Mutating an antibody Fv against a Cytophagia helix-turn-helix protein

The target is the helix-turn-helix type 11 domain-containing protein from Cytophagia.

Target sequence (its residues carry no prefix): MEKQIERIERLHNLIRLKATGTPKECAEKLEISERQLYRLLDLMKELGAPVYYEVYYRAYCYEYEVEWSFGFKKLIKTY

Starting Fv (heavy chain H: and light chain L:, each numbered sequentially): VH: EVQLVQSGAEVKKPGASVKVSCKASGYISSNSVIYWVRQAPGQGLEWIGEISFSEGEANFNEKFKSRATLTVDTSTSTAYLELSSLRSEDTAVYYCARYSSSGYWGQGTLVTVSS VL: DIQMTQSPSSLSASVGDRVTITCKASQNIYGLLAWFQQKPGKAPKGLIYSASWLVSGVPSRFSGSGSGTDFTLTISSLQPEDFATYYCQQSGDTPVTFGQGTKVEIK

Here is the predicted structure of the unmutated complex.
């Protein structure tokens, strides 16, 4: 569980910076198999990430800007 | 929502040039890349190249590199394909597209090259 | 260049049939495969990207699967509006290349 959260955070940062490289390069950077990478990307899609592969950048990109957060947020009441 | 609207059909003679426009409307993200693809009558699809609105730099299929020019005008959100030294085998419908999760394609521009 | 081979080149099927179209790449494309639908006189329309991710608004009867070099588009229950030509496309390496297409005709 903790390793998967760390992997999502690392992958998110690589994607938003257009720094994943190809699927092979991305898997190498994350120190996971290509199969594990595909499962991680599937999970991110299920979580609502607008990820796609962009040939121009040779990298995974987001279609629009997103924020990744994991954990509890303080509820702010407005009157 | 993005829409891609292309310029109208063209009829050209061998040796001439053609310039096809592709206007993008709606939301344009920082990853606004336009791809150019053509389809000859009764044939499959062939990738010509790509250009980014933000970078302005183009990449080409080697087959077209000597004859194709890709440009963008960010003020009008319009991409352009210019193909020079036209031959009869360049007769095709030319498409612009975005290969994002939405899969948007322009309506196509027929270019006919005949003597 | 990566060669993309679709099969069959054409097929006839009845409404309600399960239709399967295959696409083979000449080398590993790392799951970077898309499927498009094209009706006569119209621009292509995206169906599937990254092998198995459904484009927004595409009916759930369409699905994609596969990895490595072998990929499949499946229509679980063919509808009259599914009469079209289907293309696969790889983006694992440049130049981007397409399959030759599969024409689906409704009996």
């Amino acid at each position: 569980m903790e390793k998967q959260i760390e992997r999502i955070e690392r992958l998110h940062n690589l994607i938003r910076l257009k720094a994943t490289g190809t699927p092979k390069e991305c898997a190498e950077k994350l120190e996971i198999s290509e199969r594990q990478l595909y499962r991680l990307l599937d999970l991110m899609k299920e979580l609502g990430a607008p990820v796609y592969y962009e040939v121009y950048y040779r990298a995974y990109c987001y279609e629009y800007e997103v924020e990744w957060s994991f954990g509890f947020k303080k509820l702010i009441k407005t009157y | 929502e993005v829409q891609l609207v292309q310029s109208g059909a063209e009829v050209k003679k061998p040796g001439a040039s053609v310039k096809v426009s592709c206007k993008a409307s709606g939301y344009i993200s920082s990853n606004s890349v336009i791809y150019w693809v053509r389809q000859a009558p009764g044939q499959g699809l062939e990738w010509i190249g790509e250009i980014s609105f933000s970078e302005g730099e183009a990449n080409f299929n080697e087959k077209f590199k000597s004859r194709a020019t890709l440009t963008v005008d960010t003020s009008t959100s319009t991409a352009y394909l210019e193909l020079s030294s036209l031959r009869s085998e360049d007769t095709a419908v030319y498409y612009c597209a975005r290969y994002s999760s939405s899969g948007y394609w322009g309506q196509g521009t027929l270019v006919t090259v005949s003597s | 260049d990566i060669q993309m081979t679709q099969s069959p080149s054409s097929l006839s099927a009845s409404v309600g049939d399960r239709v399967t179209i295959t696409c083979k790449a000449s080398q590993n494309i790392y799951g970077l495969l898309a499927w498009f639908q094209q009706k006569p006189g119209k621009a292509p329309k995206g169906l599937i990207y990254s092998a198995s991710w459904l484009v927004s608004g595409v009916p759930s009867r369409f699905s994609g699967s596969g990895s490595g070099t072998d990929f499949t588009l499946t229509i679980s229950s063919l509808q009259p509006e599914d009469f079209a030509t289907y293309y696969c496309q790889q983006s694992g390496d440049t130049p981007v290349t397409f399959g030759q297409g599969t024409k689906v005709e409704i009996k």

All structures and binding outcomes here are computed predictions, and none has been measured.

1. Combining H:S29G, H:E50I, H:S52A and L:W53Q weakens predicted binding. The CDR-L2 tryptophan lies against L41, K45 and V51 and hydrogen-bonds to D42, whereas glutamine only grazes D42 and K45. H:G29 loses a hydrogen bond to the E63 backbone, while H:I50 and H:A52 still meet Y56. Losing the broad indole surface is a plausible cost, though it is not tested alone. The starting Fv remains the working design.

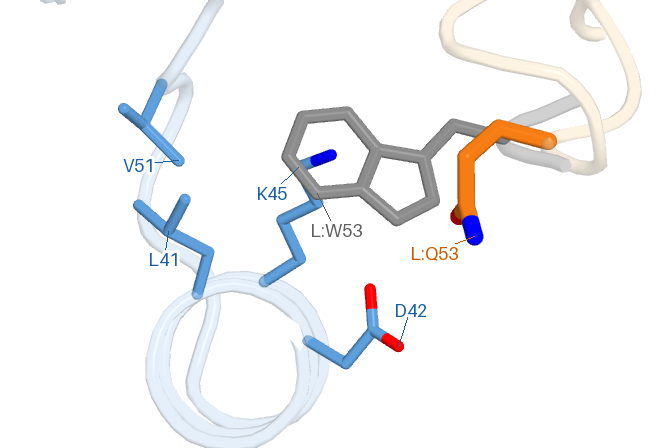
L:W53Q beside L41, D42, K45 and V51, with the old side chain in gray, the new one in orange and target residues in blue. Dashes in these pictures mark polar contacts in a single prediction; the text follows the consensus of the predictions, so the two can differ.

2. With H:N31D, H:E55S, L:L32Y and L:S91D, predicted binding goes down sharply. The variant cannot be placed reliably, so only the old contacts offer clues. H:N31 hydrogen-bonds to K18 and the Y62 backbone, H:E55 rests against Y56 and Y57, and L:L32 fits against P23 and Y53. Aspartate lacks asparagine's hydrogen-bond donor, serine has less reach than glutamate, and tyrosine may crowd the leucine site. None of the mutations is kept.

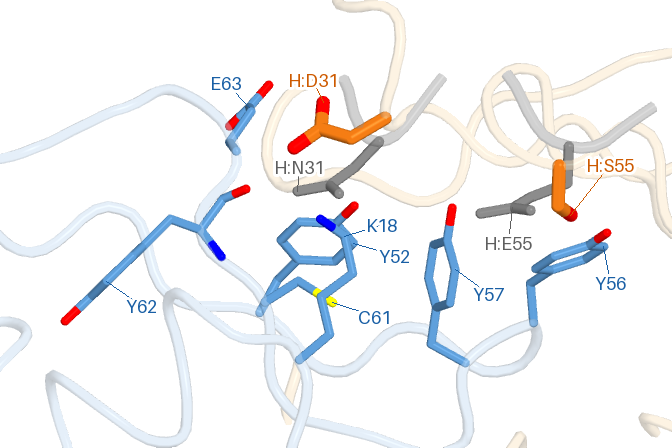
H:N31D and H:E55S, laid onto the earlier pose, near K18, Y56, Y57 and Y62.

3. For this binder, H:S32K with L:S91R helps predicted binding. In CDR-L3, serine only brushes Y53 and V55, while the longer arginine packs against V55. H:Y99 also settles against E54 and V55 as H:Y35 gives up its E54 hydrogen bond and V55 contact. Neither residue at H:32 contacts the target consistently in this model, so the gain may come from repacking around V55. Both mutations enter the working design.

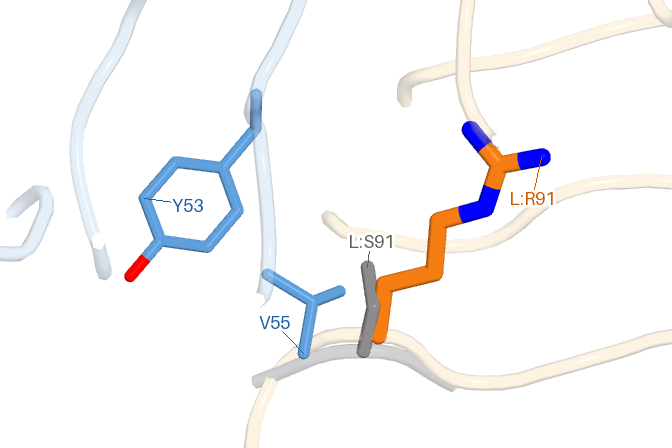
L:S91R beside Y53 and V55.

4. Making H:I28V, H:E57I and L:Y30L greatly weakens predicted binding, and no dependable complex emerges. In the working design, L:Y30 in CDR-L1 covers P23 and E34 and bonds to Y38 through its backbone. H:E57 has a backbone hydrogen bond to Y56, and H:I28 has no lasting contact. The lost aromatic ring is a reasonable suspect, but the three effects cannot be separated. All are dropped.

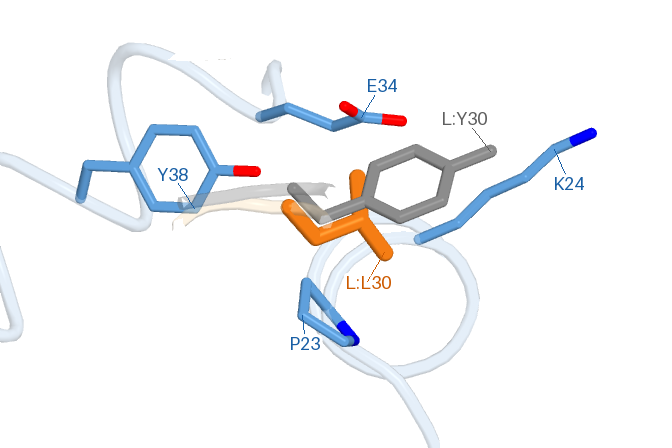
L:Y30L, laid onto the earlier pose, near P23, K24, E34 and Y38.

5. With H:S101R and L:R91F, modelled binding falls a long way. H:S101 in CDR-H3 holds E63 through both backbone and side-chain hydrogen bonds, and arginine trades these for packing against P50 and Y52. L:F91 contacts Y53 instead of V55, while H:Y99 leaves E54 and V55 and L:Y49 loses its bond to K45. The new packing apparently fails to make up for the disrupted polar contacts. The working design is unchanged.

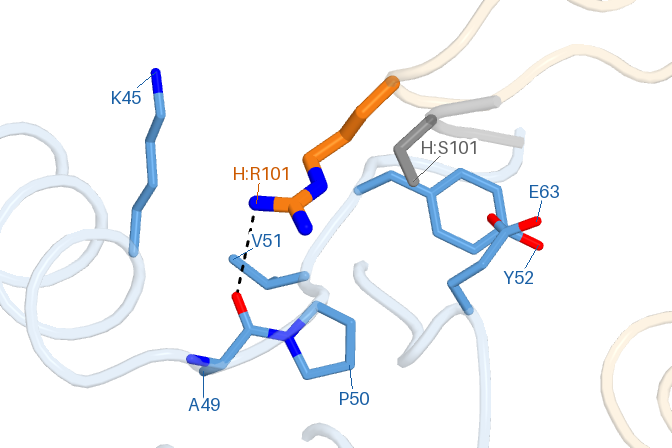
H:S101R with K45, P50, Y52 and E63.

6. Pairing H:N31G with L:L32D strongly hinders predicted binding and leaves the binding mode uncertain. Beforehand, H:N31 in CDR-H1 hydrogen-bonds to Y52 and the Y62 backbone and touches C61. Glycine removes that side chain, while L:D32 would put a charge where leucine meets the rings of P23 and Y53. Burying a carboxylate without a partner is usually costly, so either change could matter. Neither is carried forward.

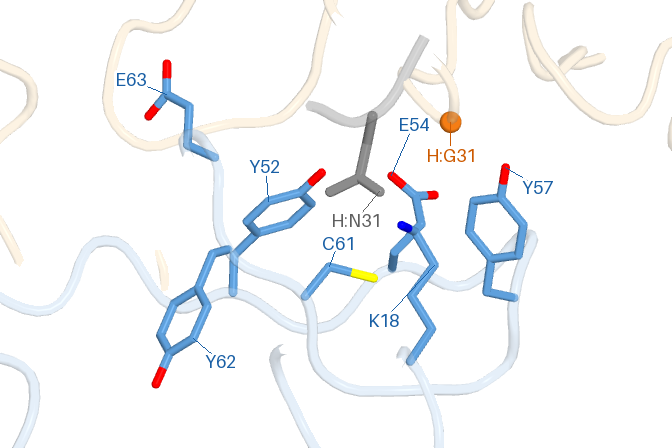
H:N31G near Y52, C61 and Y62.

7. The set H:S30G, H:Y99N, H:S102Q and L:Y30L weakens computed binding. H:G30 loses hydrogen bonds to the backbone of Y62 and E63, and H:Q102 fails to keep serine's bond to E63. L:L30 retains P23 and the backbone bond to Y38 but no longer reaches E34. H:N99 gains hydrogen bonds to Y52 and E54 while giving up V55. The losses seem to outweigh those gains, and the set is discarded.

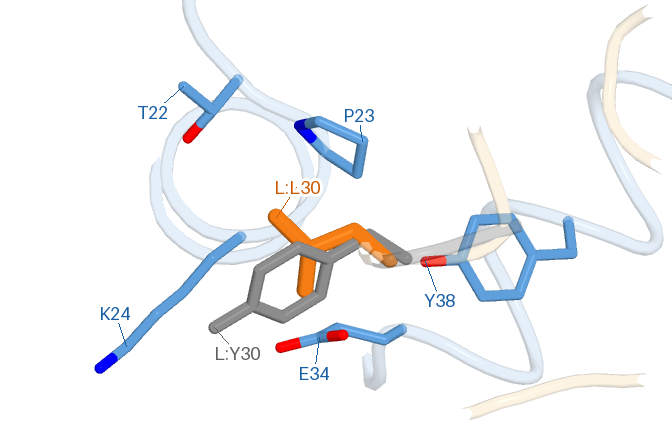
L:Y30L beside P23, E34 and Y38.

8. After H:E50Y, H:E57Y, H:Y99N and L:Y49V, predicted binding drops steeply. The framework residue L:Y49 bonds to K45 and lies against Y52, and the short valine does neither. H:N99 only skims the strand where tyrosine packs against E54 and V55, and H:E55 loses Y56 and Y57. H:Y50 adds a V55 contact and H:Y57 keeps the backbone bond to Y56, but rings added here apparently cannot replace those removed. The working design stands.

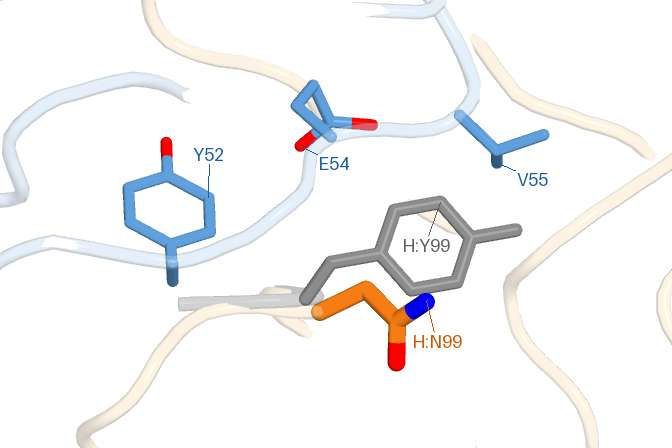
H:Y99N beside Y52, E54 and V55.

9. For this binder, H:E55L with H:S102Y hinders predicted binding. Leucine in CDR-H2 keeps the Y56 contact but loses glutamate's packing and hydrogen bond with Y57. H:Y102 rests against E63 where serine hydrogen-bonds to it. As step 7 also hints, a small hydroxyl side chain may fit this carboxylate better than a longer one. The pair is not kept.

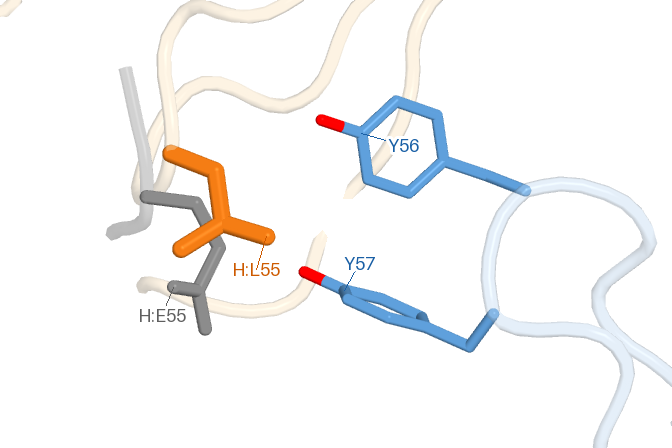
H:E55L beside Y56 and Y57.

10. Introducing H:S29G, H:S52T and L:Y49R weakens predicted binding severely, with no trustworthy placement of the variant. H:S29 has only a marginal contact with E63 by now, and H:S52 sits against Y56, where threonine adds a branch. L:R49 would replace K45's hydrogen-bond partner with another positive charge and remove the ring that meets Y52. That repulsion is a possible cause, inferred from the old pose. All three are dropped.

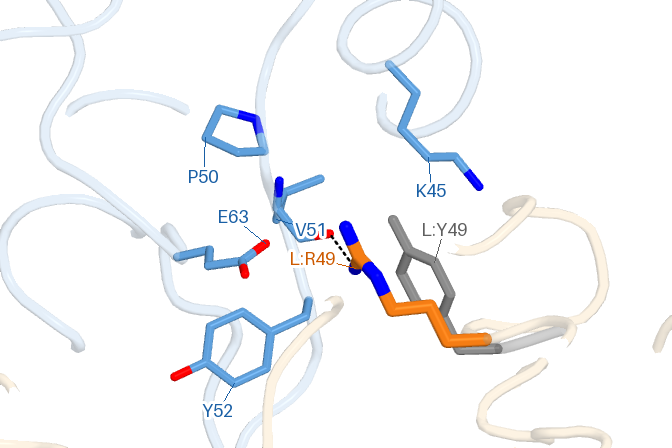
L:Y49R near K45, P50, V51 and Y52.

11. With H:S29G, H:E57Y, H:S101D and L:T94K, computed binding goes far down. The model gives no convincing complex, but the earlier contacts suggest a problem: H:D101 would set a negative charge beside E63, which serine hydrogen-bonds to. H:S29 and L:T94 make only glancing contacts, and H:E57 binds Y56 through its backbone, so their roles are harder to read. The working design stays as it is.

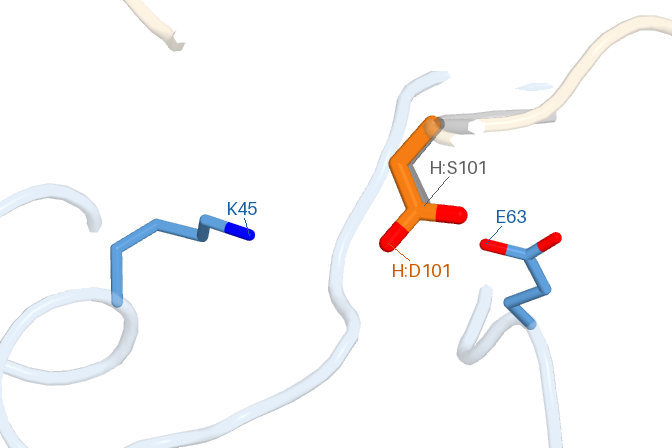
H:S101D, laid onto the earlier pose, near K45 and E63.

12. Together, H:I51T, H:Y99W, H:S100A and L:Y49G hinder predicted binding. Despite its size, H:W99 makes no stable contact in place of tyrosine's packing against E54 and V55. H:A100 touches Y52 and E63 but has no hydroxyl to bond with E63, and L:G49 loses both K45 and Y52. H:51 stays peripheral. Any of those three losses could contribute, and the mutations are discarded.

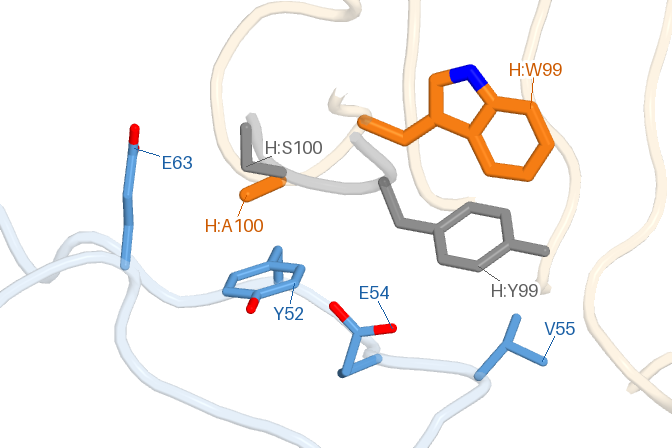
H:S100A and H:Y99W with Y52, E54, V55 and E63.

13. Combining H:E55L, H:E57K, L:G31R and L:S52K improves predicted binding. Two light-chain positions that previously had no regular contact now form salt bridges with D42 on a target helix, and L:R31 also lies against Y38. L:R91 gains a salt bridge to E54, while H:Y99 leaves E54 and V55. H:K57 preserves the backbone bond to Y56, and H:L55 keeps Y56 but loses Y57, as in step 9. Better charge pairing is the likeliest explanation. All four join the working design.

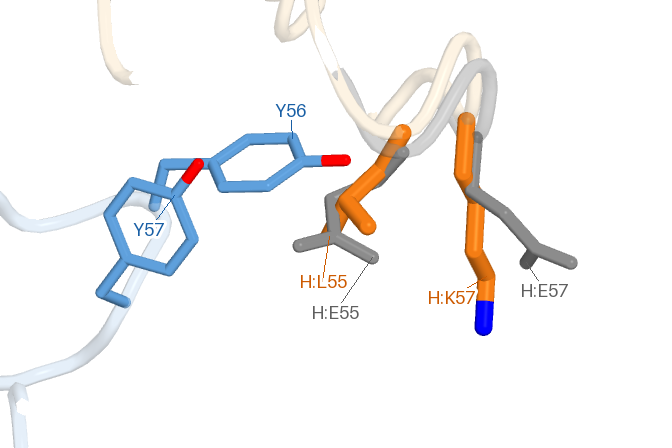
H:E55L and H:E57K beside Y56 and Y57.

14. With H:S52A and H:K57E, predicted binding stays about the same. Alanine still meets Y56, though serine's hydrogen bond to Y57 goes, as do the bonds from H:S101 to E63. H:57 bonds to Y56 through its backbone with either charge, which may explain the tolerance. This also suggests that H:E57K is not the main source of the preceding gain. The working design keeps H:S52 and H:K57.

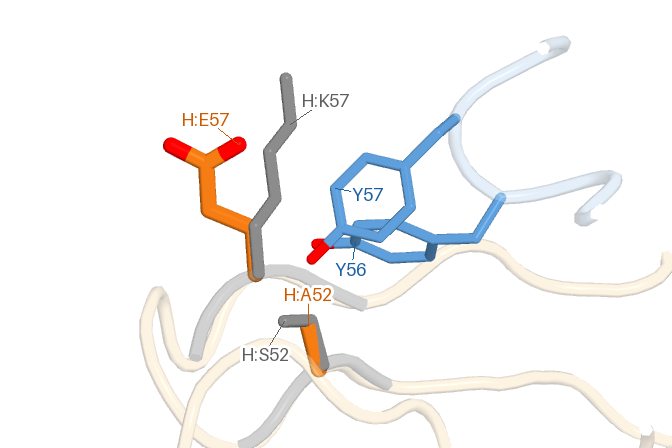
H:S52A and H:K57E beside Y56 and Y57.

15. For this binder, H:K57V, H:Y99F and H:S101K greatly hinder modelled binding, and the pose becomes unreliable. H:Y99 now lies against Y52, and phenylalanine removes only its hydroxyl. Valine could in principle keep the H:57 backbone bond to Y56. Lysine at H:101 might seem a good partner for E63, yet arginine, aspartate and lysine there have all appeared in much poorer variants. Small size may matter more than charge, although each came with other mutations. Nothing is kept.

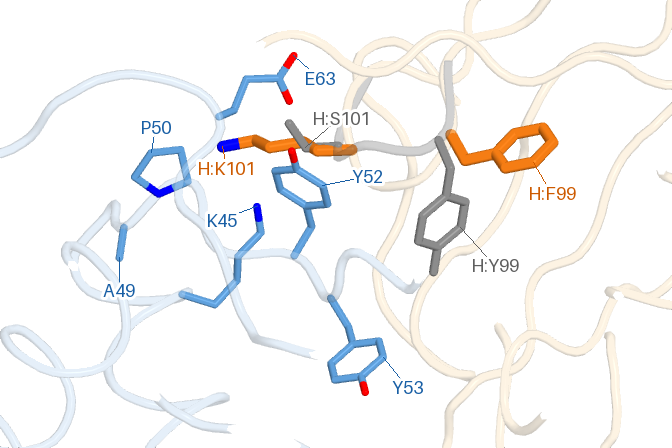
H:S101K and H:Y99F, laid onto the earlier pose, near K45, Y52 and E63.

16. The set H:E50L, L:G92S and L:T94Y improves predicted binding. H:E50 sits close to the similarly charged E54, and leucine removes that pairing while still packing against Y56. L:Y94 turns a slight touch of V55 into real packing, whereas L:S92 only brushes V55 and R58. Relief of repulsion and better coverage of V55 probably outweigh the hydrogen bonds lost at H:S52, H:K57 and H:S101. All three enter the working design.

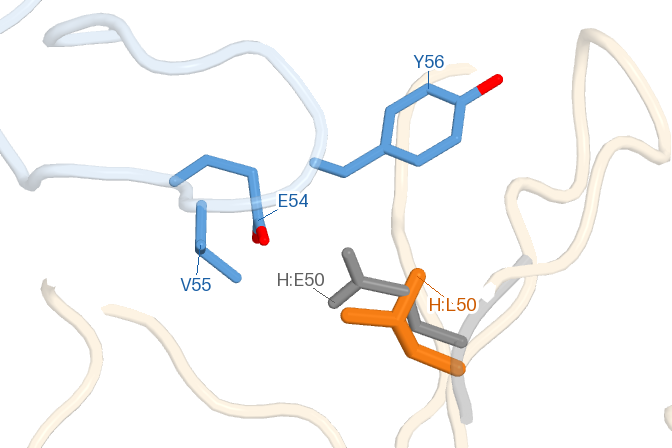
H:E50L with E54, V55 and Y56.

17. With H:K32E and L:Y94P, predicted binding goes down heavily, and the variant has no well-defined pose. H:K32, without a regular contact when introduced, now forms a salt bridge with E63, so glutamate would turn attraction into repulsion. Proline removes the aromatic ring from V55 and may distort CDR-L3. Either could explain the fall, and both are rejected.

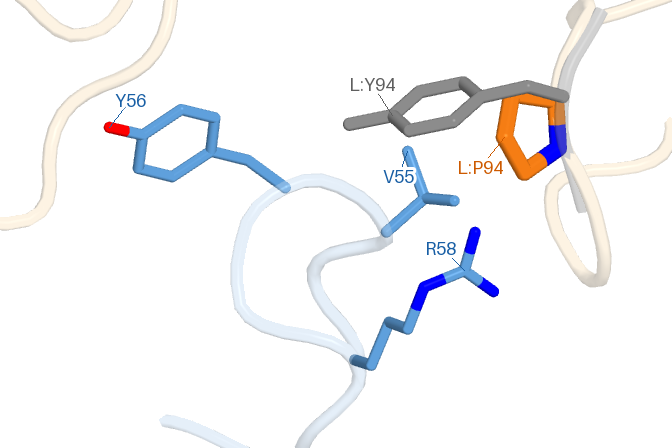
L:Y94P, laid onto the earlier pose, near V55, Y56 and R58.

18. Together, H:Y35R, H:S54G, L:R91S and L:Y94G hinder computed binding. H:R35 makes a salt bridge to E54, but the tyrosine it replaces both hydrogen-bonds to E54 and packs against E54 and V55. L:G94 also gives up most contact with V55, while H:S54 and L:R91 have little contact to lose. One new charge pair apparently does not compensate for uncovering V55. The working design is retained.

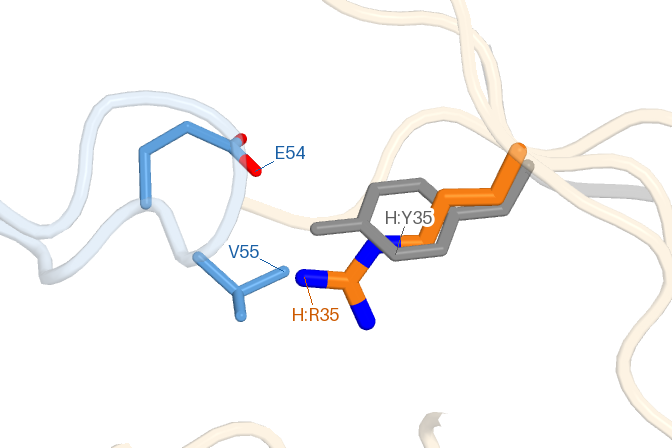
H:Y35R beside E54 and V55.

The best design is the one from step 16, which is predicted to bind far better than the start and has a confidently modelled interface. It carries H:S32K, H:E50L, H:E55L, H:E57K, L:G31R, L:S52K, L:S91R, L:G92S and L:T94Y.

Final Fv: VH: EVQLVQSGAEVKKPGASVKVSCKASGYISSNKVIYWVRQAPGQGLEWIGLISFSLGKANFNEKFKSRATLTVDTSTSTAYLELSSLRSEDTAVYYCARYSSSGYWGQGTLVTVSS VL: DIQMTQSPSSLSASVGDRVTITCKASQNIYRLLAWFQQKPGKAPKGLIYSAKWLVSGVPSRFSGSGSGTDFTLTISSLQPEDFATYYCQQRSDYPVTFGQGTKVEIK

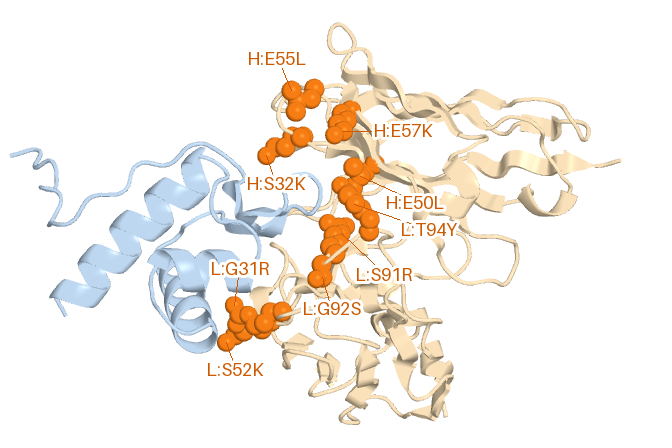
The whole final complex, with the target in pale blue, the binder in pale orange and side chains that differ from the start as orange spheres.

The predictions favor a binder that meets the target's acidic residues with positive charges and hydrogen-bond donors, though every step changes several positions and individual preferences remain inferences. L:R31 and L:K52 pair with D42, while H:K32, H:R98 and the hydroxyl of H:S100 engage E63. Small serines are preferred nearby at H:101 and H:102. An acidic side chain fits where it has a basic partner, as L:D93 does with R58.

The models also favor nonpolar cover for V55 and Y56, supplied by tyrosines at H:35 and L:94 and by the aliphatic H:V33, H:L50 and H:L55. The remaining light-chain contacts call for aromatic or hydrophobic side chains: L:Y30 and L:L32 around P23, L:Y49 at K45 and Y52, and L:W53 across L41, K45 and V51. The predictions argue against stripping those rings, replacing H:N31 or H:Y99, enlarging the CDR-H3 serines, or placing carboxylates beside E54 and E63.